The target is the twitching motility protein PilT from Persicobacter: MDRIFLDTNVVLDLLLKRKEFLTDAIRLFTLIEYKKIEAVVCPVTYTTASYFLSREKYQNQDELFTWLSILLKTAVVDGEIIQKALHSKFRDFEDSVQHQCAINEGCKVIITRNRKYFQHALLPVMLPKEYLASLEK

The starting binder is a nanobody, numbered sequentially along its chain: QVKLQESGGGLVQPGGSLRLSCASSVPLSDFIRMGWYRQAPGKQRELVAGIYDDGDTSYADSVKGRFTISRDDAKNTVFLQMNSLTTEDTAVYYCNAWGAEGDVLRLYWGQGTQVTVSS

In silico complex, binder last:
Amino acid sequence: MDRIFLDTNVVLDLLLKRKEFLTDAIRLFTLIEYKKIEAVVCPVTYTTASYFLSREKYQNQDELFTWLSILLKTAVVDGEIIQKALHSKFRDFEDSVQHQCAINEGCKVIITRNRKYFQHALLPVMLPKEYLASLEK
Amino acid sequence: QVKLQESGGGLVQPGGSLRLSCASSVPLSDFIRMGWYRQAPGKQRELVAGIYDDGDTSYADSVKGRFTISRDDAKNTVFLQMNSLTTEDTAVYYCNAWGAEGDVLRLYWGQGTQVTVSS
């Protein structure tokens, strides 16, 4: 069973039903629900999701986040992770932290729509569509 | 208010069959995905079968070839045909749906129906 890292925006594609990306997000999360793959997220994913859900006036955040917490492994972010993120070549600090989480958790691939922001990643980087296609033989 | 109601559970001997039904208070077109989960005592709830708004279906490896999910849009009902049952299939079975309406994903759950496979 592969362990993958999900960029925050991939999780948001599902939660906010972002039309262009929703089909791939549904397929990816369905594989996670069947335990075909193990998915890891950074804690920032929850705080960012909470911000966007609050703007949509979504009242049942706890129920949705409880469901996500059962499906997804949440990486630990400590001072060592922060120091490594600060000393990287990443342009975006949040993406640098996510990258360090993916490494620390032993993820095999980072799934993101923002390939350019992960150009310095030390792990393979794939779009959701590319990853899903790689599982179909 | 969306309501999902399961029925058709019961006691069955190993090798037997059951058909579960999930009646929806709204048209099935209001959902992007429906599915059946099950929860055995002391275990986490797990997805066993899913059906999408385009009719595409998916199954957990443990039930492939034995279970069939289907839908009847005219009756607002999703079915789970369970064949070749074993004691490993004993669980409470829950109907689940993902809402198509609104800007945020909503999850709907039924109350569950007990399936017991025992000799």

All structures and binding effects here are computed, not measured.

Suppose I32→V and L105→I were present. Would the nanobody become a poorer binder?

Yes, a far poorer one is predicted, so the starting design remains the template for further edits. In CDR3, binder L105 rests against target L14, L15 and W67 and shares a backbone hydrogen bond with L15, while I32 in CDR1 only grazes target L22 and I26. Isoleucine branches closer to the backbone and may fit the leucine's site badly, but the variant cannot be placed reliably, and either edit could be responsible.

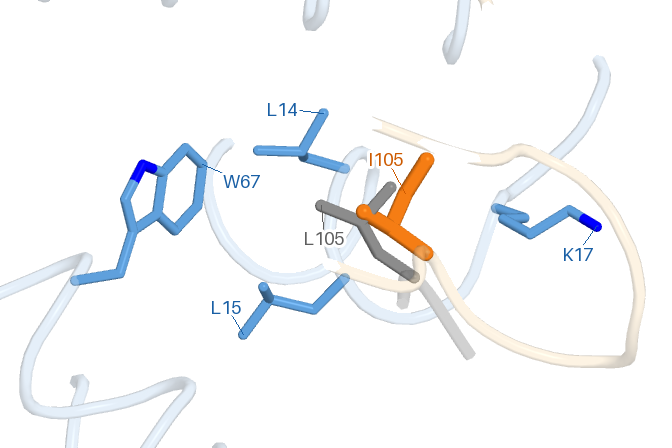
L105→I beside target L14, L15, K17 and W67, with the old side chain gray, the new one orange and target residues blue. Only one of the repeated predictions is pictured each time, with dashes for its possible hydrogen bonds; some don't hold up in repeat predictions, and the text doesn't count them.

Is binding preserved in the variant with Y52→I and D103→Y?

Yes, predicted binding is essentially preserved, and the template stays. In CDR2, isoleucine gives up Y52's packing against target I26 and its hydrogen bond to T30. In CDR3, tyrosine removes a negative charge near target E56 but only skims the surface. Lost contact and relieved repulsion may cancel out.

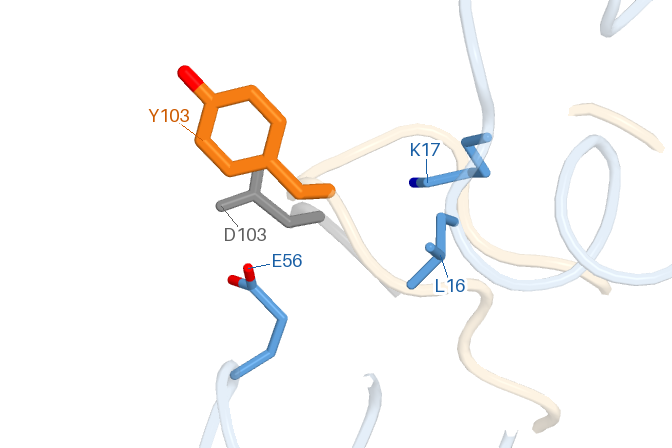
D103→Y near target L16, K17 and E56.

Would S58→D and L105→W strengthen the binder's grip?

No, the modelled grip weakens, and both edits are dropped. Binder D58 keeps serine's contacts with target Y34. W105 retains its backbone bond but leaves the hydrophobic patch of target L14, L15 and W67 for K17 and L22, and binder residues 99 to 101 lose their backbone bonds to K17. Tryptophan may be too bulky for the leucine's place.

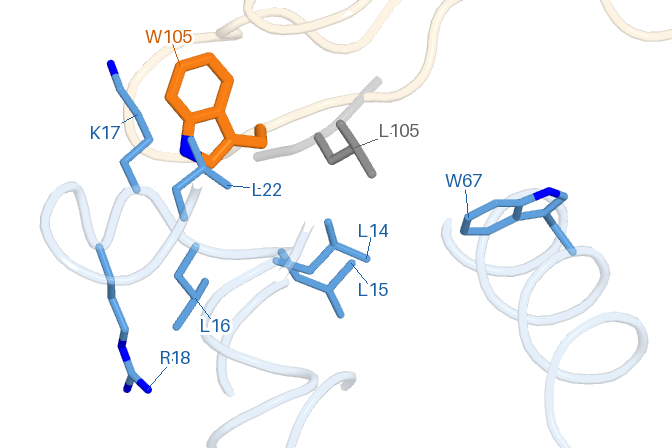
L105→W among target L14, L15, K17, L22 and W67.

Suppose the binder carried R33→F and E101→Y. Would it bind more poorly?

Yes, far more poorly by prediction, so neither is kept. In the template, R33 of CDR1 forms a salt bridge with target E33, and the backbone of binder E101 bonds to target K17. Phenylalanine cannot pair with a charge, a plausible cost, though there is no trustworthy model of this complex to check.

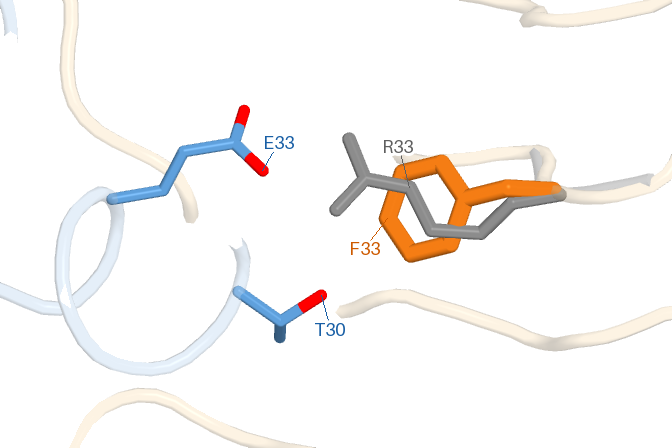
R33→F by target T30 and E33, with the variant laid onto the template's pose.

Is binding preserved with R33→S and G99→S?

No, computed binding is reduced, and the template stands. Binder S33 hardly reaches target E33, and S99 loses glycine's backbone bond to target K17. Binder G50 and S58 also lose hydrogen bonds to target Y34, while binder R45 and Y52 gain packing, suggesting a shift across the interface.

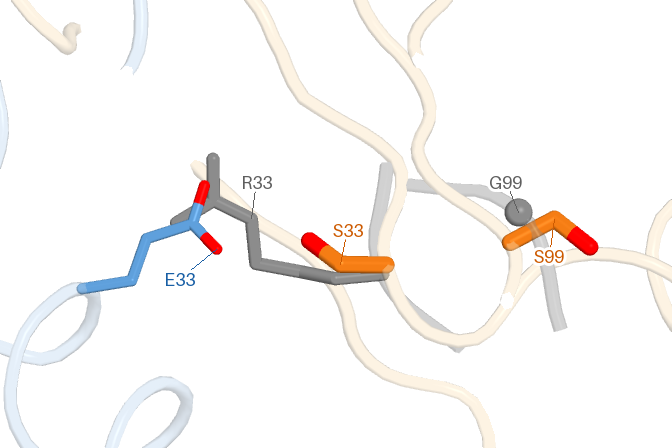
R33→S and G99→S with target E33, the old binder laid onto the new pose.

Would Y52→F and G99→W strengthen the hold on PilT?

Yes, they are predicted to strengthen binding, and this variant becomes the template. Binder F52 still lies against target I26 without tyrosine's hydrogen bond to T30. Since isoleucine lost that packing, the ring seems more useful than the hydroxyl. W99 only brushes target K17, where glycine made a backbone bond. These contacts do not explain the gain.

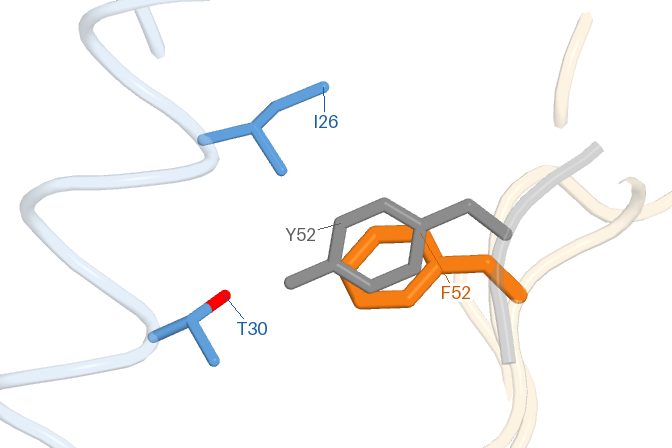
Y52→F next to target I26 and T30.

Suppose I32→Y and A100→S were added. Would binding suffer?

Yes, the computed loss is large, and the pair is set aside. Where binder I32 made glancing contact, Y32 settles against target K17, L22 and I26, and S100 keeps alanine's backbone bond to K17. Nothing in these contacts accounts for the drop.

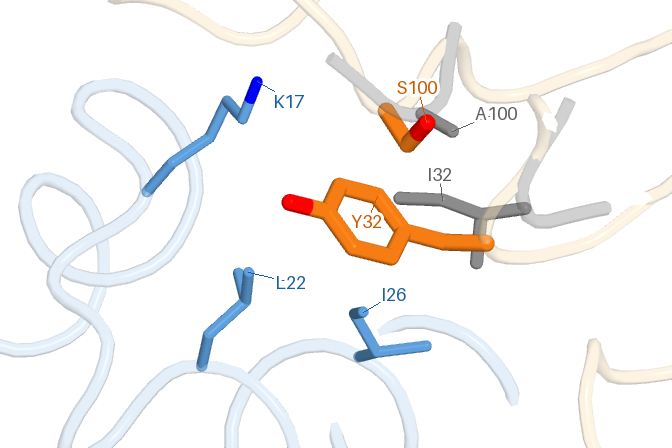
I32→Y and A100→S with target K17, L22 and I26.

Does binding survive E101→S and G102→L intact?

No, it is predicted to fall sharply, leaving the template unchanged. Binder S101 keeps the backbone bond to target K17, but L102 loses the one glycine made, and some contacts with target L64 and W67 disappear. Glycine may allow a CDR3 turn that leucine resists, although this round does not separate the edits.

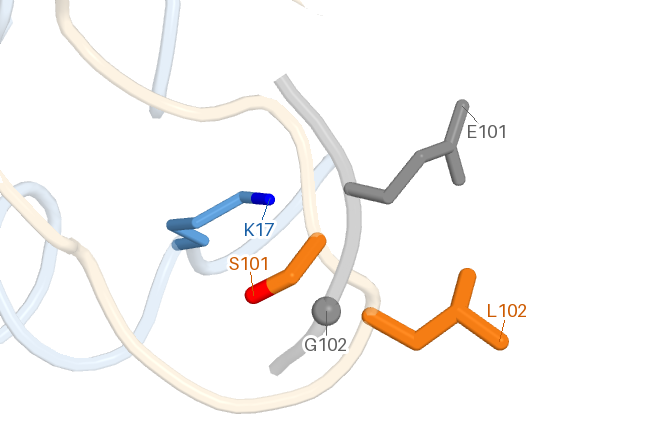
E101→S and G102→L around target K17.

Would G50→V and D103→N tighten the grip?

Yes, modelled binding strengthens, and both edits enter the template. In CDR2, V50 keeps the backbone bond to target Y34 and adds packing against T30. Neutral N103 touches and hydrogen-bonds to target E56, which aspartate probably repelled. Binder R33 and F52 also gain contacts with target T30. The same L64 and W67 contacts vanish as in the previous round, so they appear dispensable.

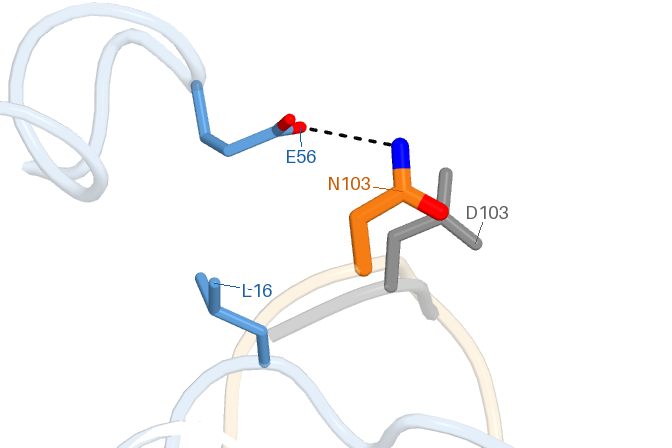
D103→N near target L16 and E56.

Suppose R33→A and D56→E were present. Would this be a poorer binder?

Yes, a much poorer one is expected, and the edits are discarded. Template R33 touches target I26, hydrogen-bonds to T30 and pairs with E33, while D56 in CDR2 pairs with target R27. Alanine lacks arginine's reach and charge, and glutamate lengthens the acid. Either could hurt, and no dependable binding position emerges.

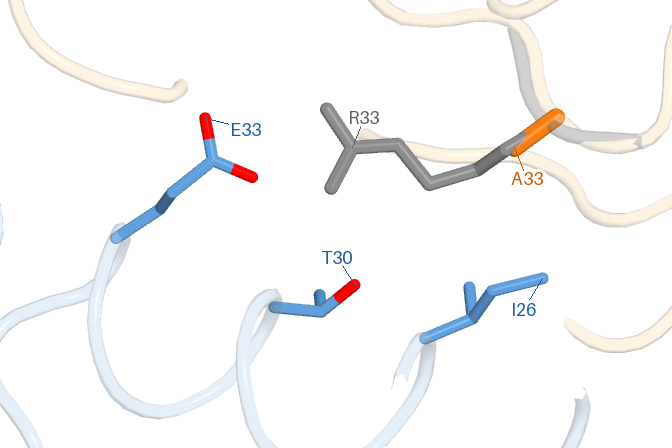
R33→A by target I26, T30 and E33, with the variant superposed on the template's pose.

Is binding preserved in the variant with R33→E and E101→Q?

No, predicted binding is greatly reduced, so the template holds. Again the complex cannot be modelled with confidence. Binder Q101 could in principle keep the backbone bond to target K17, so the likelier problem is an acid replacing arginine opposite target E33.

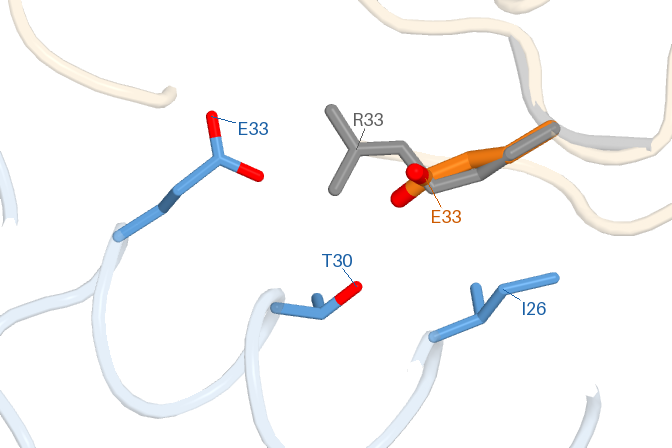
R33→E by target I26, T30 and E33, with the variant overlaid on the template's pose.

Would R33→K and L105→P strengthen binding?

No, the computed grip is far weaker, and neither edit is retained. Binder K33 reproduces arginine's contacts, but P105 loses target W67 and the backbone bond to L15. Binder W99 and E101 also lose their bonds to target K17. Proline has no backbone NH to donate and may distort CDR3, making it the stronger suspect.

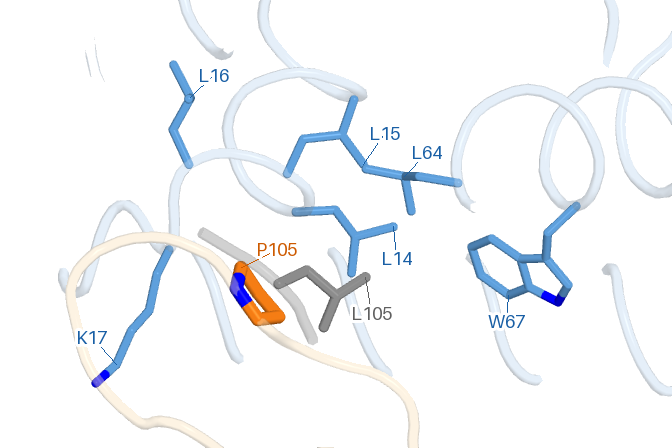
L105→P among target L14, L15, K17 and W67.

Suppose D56→F and Y59→L were introduced. Would the nanobody bind less well?

Yes, less well in the prediction, so the template is kept. Binder F56 loses aspartate's salt bridge to target R27 and finds no stable partner, while L59 loses tyrosine's backbone bond to target Y34. Binder D54 and F52 also let go of R27, suggesting that CDR2 loosens.

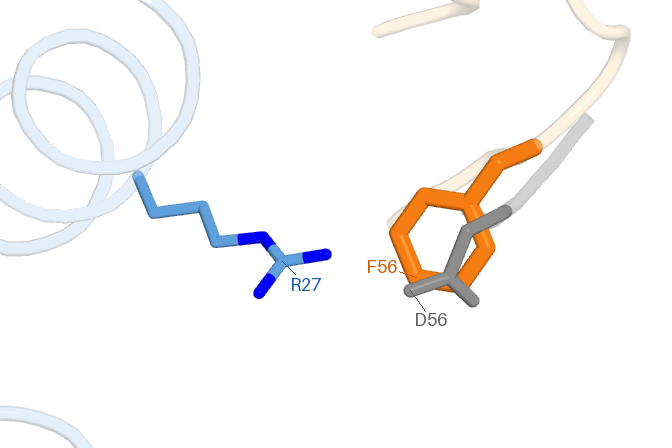
D56→F near target R27.

Is binding preserved with V50→G and R106→A?

No, modelled binding is reduced, and both edits are left behind. Binder position 106 only grazes target Y58 with either side chain. G50 loses valine's packing against target T30, and the links from binder R33 to T30 and from binder F52 and D54 to target R27 go too. Valine may help seat this region.

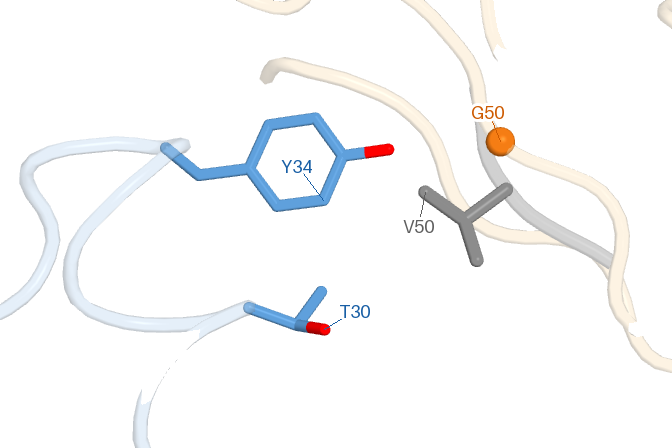
V50→G beside target T30 and Y34.

Would I32→Y and W99→G strengthen how the binder grips the target?

Yes, predicted binding strengthens, giving a new template. Binder Y32 covers target K17, L22 and I26, where isoleucine reached only I26. Binder residues 99 to 101 lose backbone bonds to K17, but A100 now leans on it, and E101 on target Y58. The same tyrosine fared badly alongside A100→S, so either that serine was costly or Y32 depends on its surroundings, perhaps needing the room that G99 leaves.

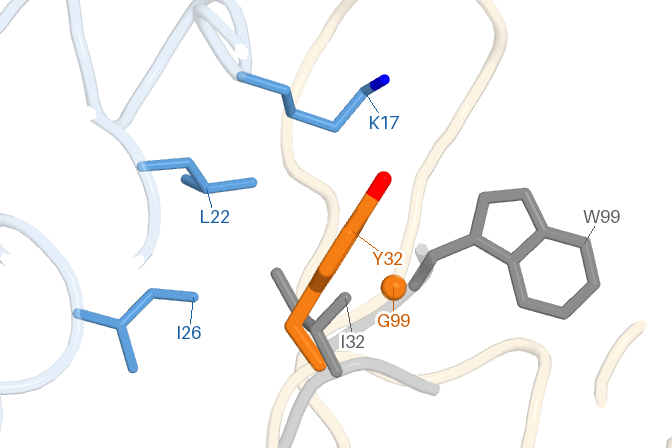
I32→Y and W99→G with target K17, L22 and I26.

This template is the best design overall, predicted to bind far better than the start, and carries I32→Y, G50→V, Y52→F and D103→N: QVKLQESGGGLVQPGGSLRLSCASSVPLSDFYRMGWYRQAPGKQRELVAVIFDDGDTSYADSVKGRFTISRDDAKNTVFLQMNSLTTEDTAVYYCNAWGAEGNVLRLYWGQGTQVTVSS

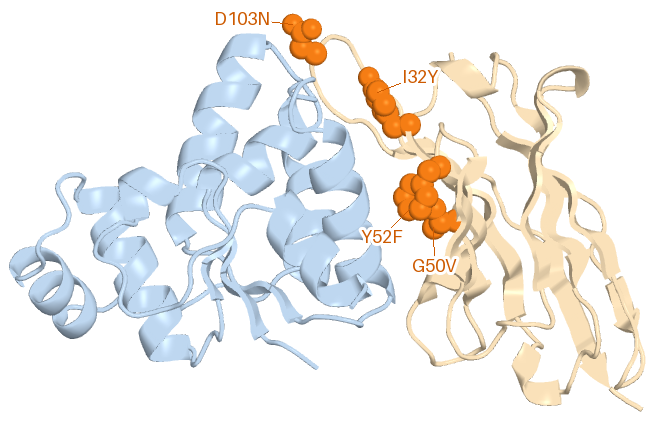
The final complex, with the target pale blue, the binder pale orange and side chains that differ from the start as orange spheres.

What does PilT want from a binder?

The predictions favor a hydrophobic CDR3 core, with binder W98 and L105 against target L14 and W67, and binder V104 against target L53 and Y58. Around it they favor a flexible glycine at binder 102 by target K17, and a neutral hydrogen-bonding side chain at 103 facing target E56. Along the target helix from I26 to Y34, they favor arginine at binder 33, a small hydrophobic residue at 50, an aromatic ring at 52, and aspartates at 54 and 56 for target R27, with binder 58 and 59 bonding to target Y34. Tyrosine at binder 32 is favored in the company of G99.

The predictions argue against replacing binder R33 or L105, putting bulk at 102, or removing the charge at 56. Because every edit comes paired with another, each single-position preference remains an inference.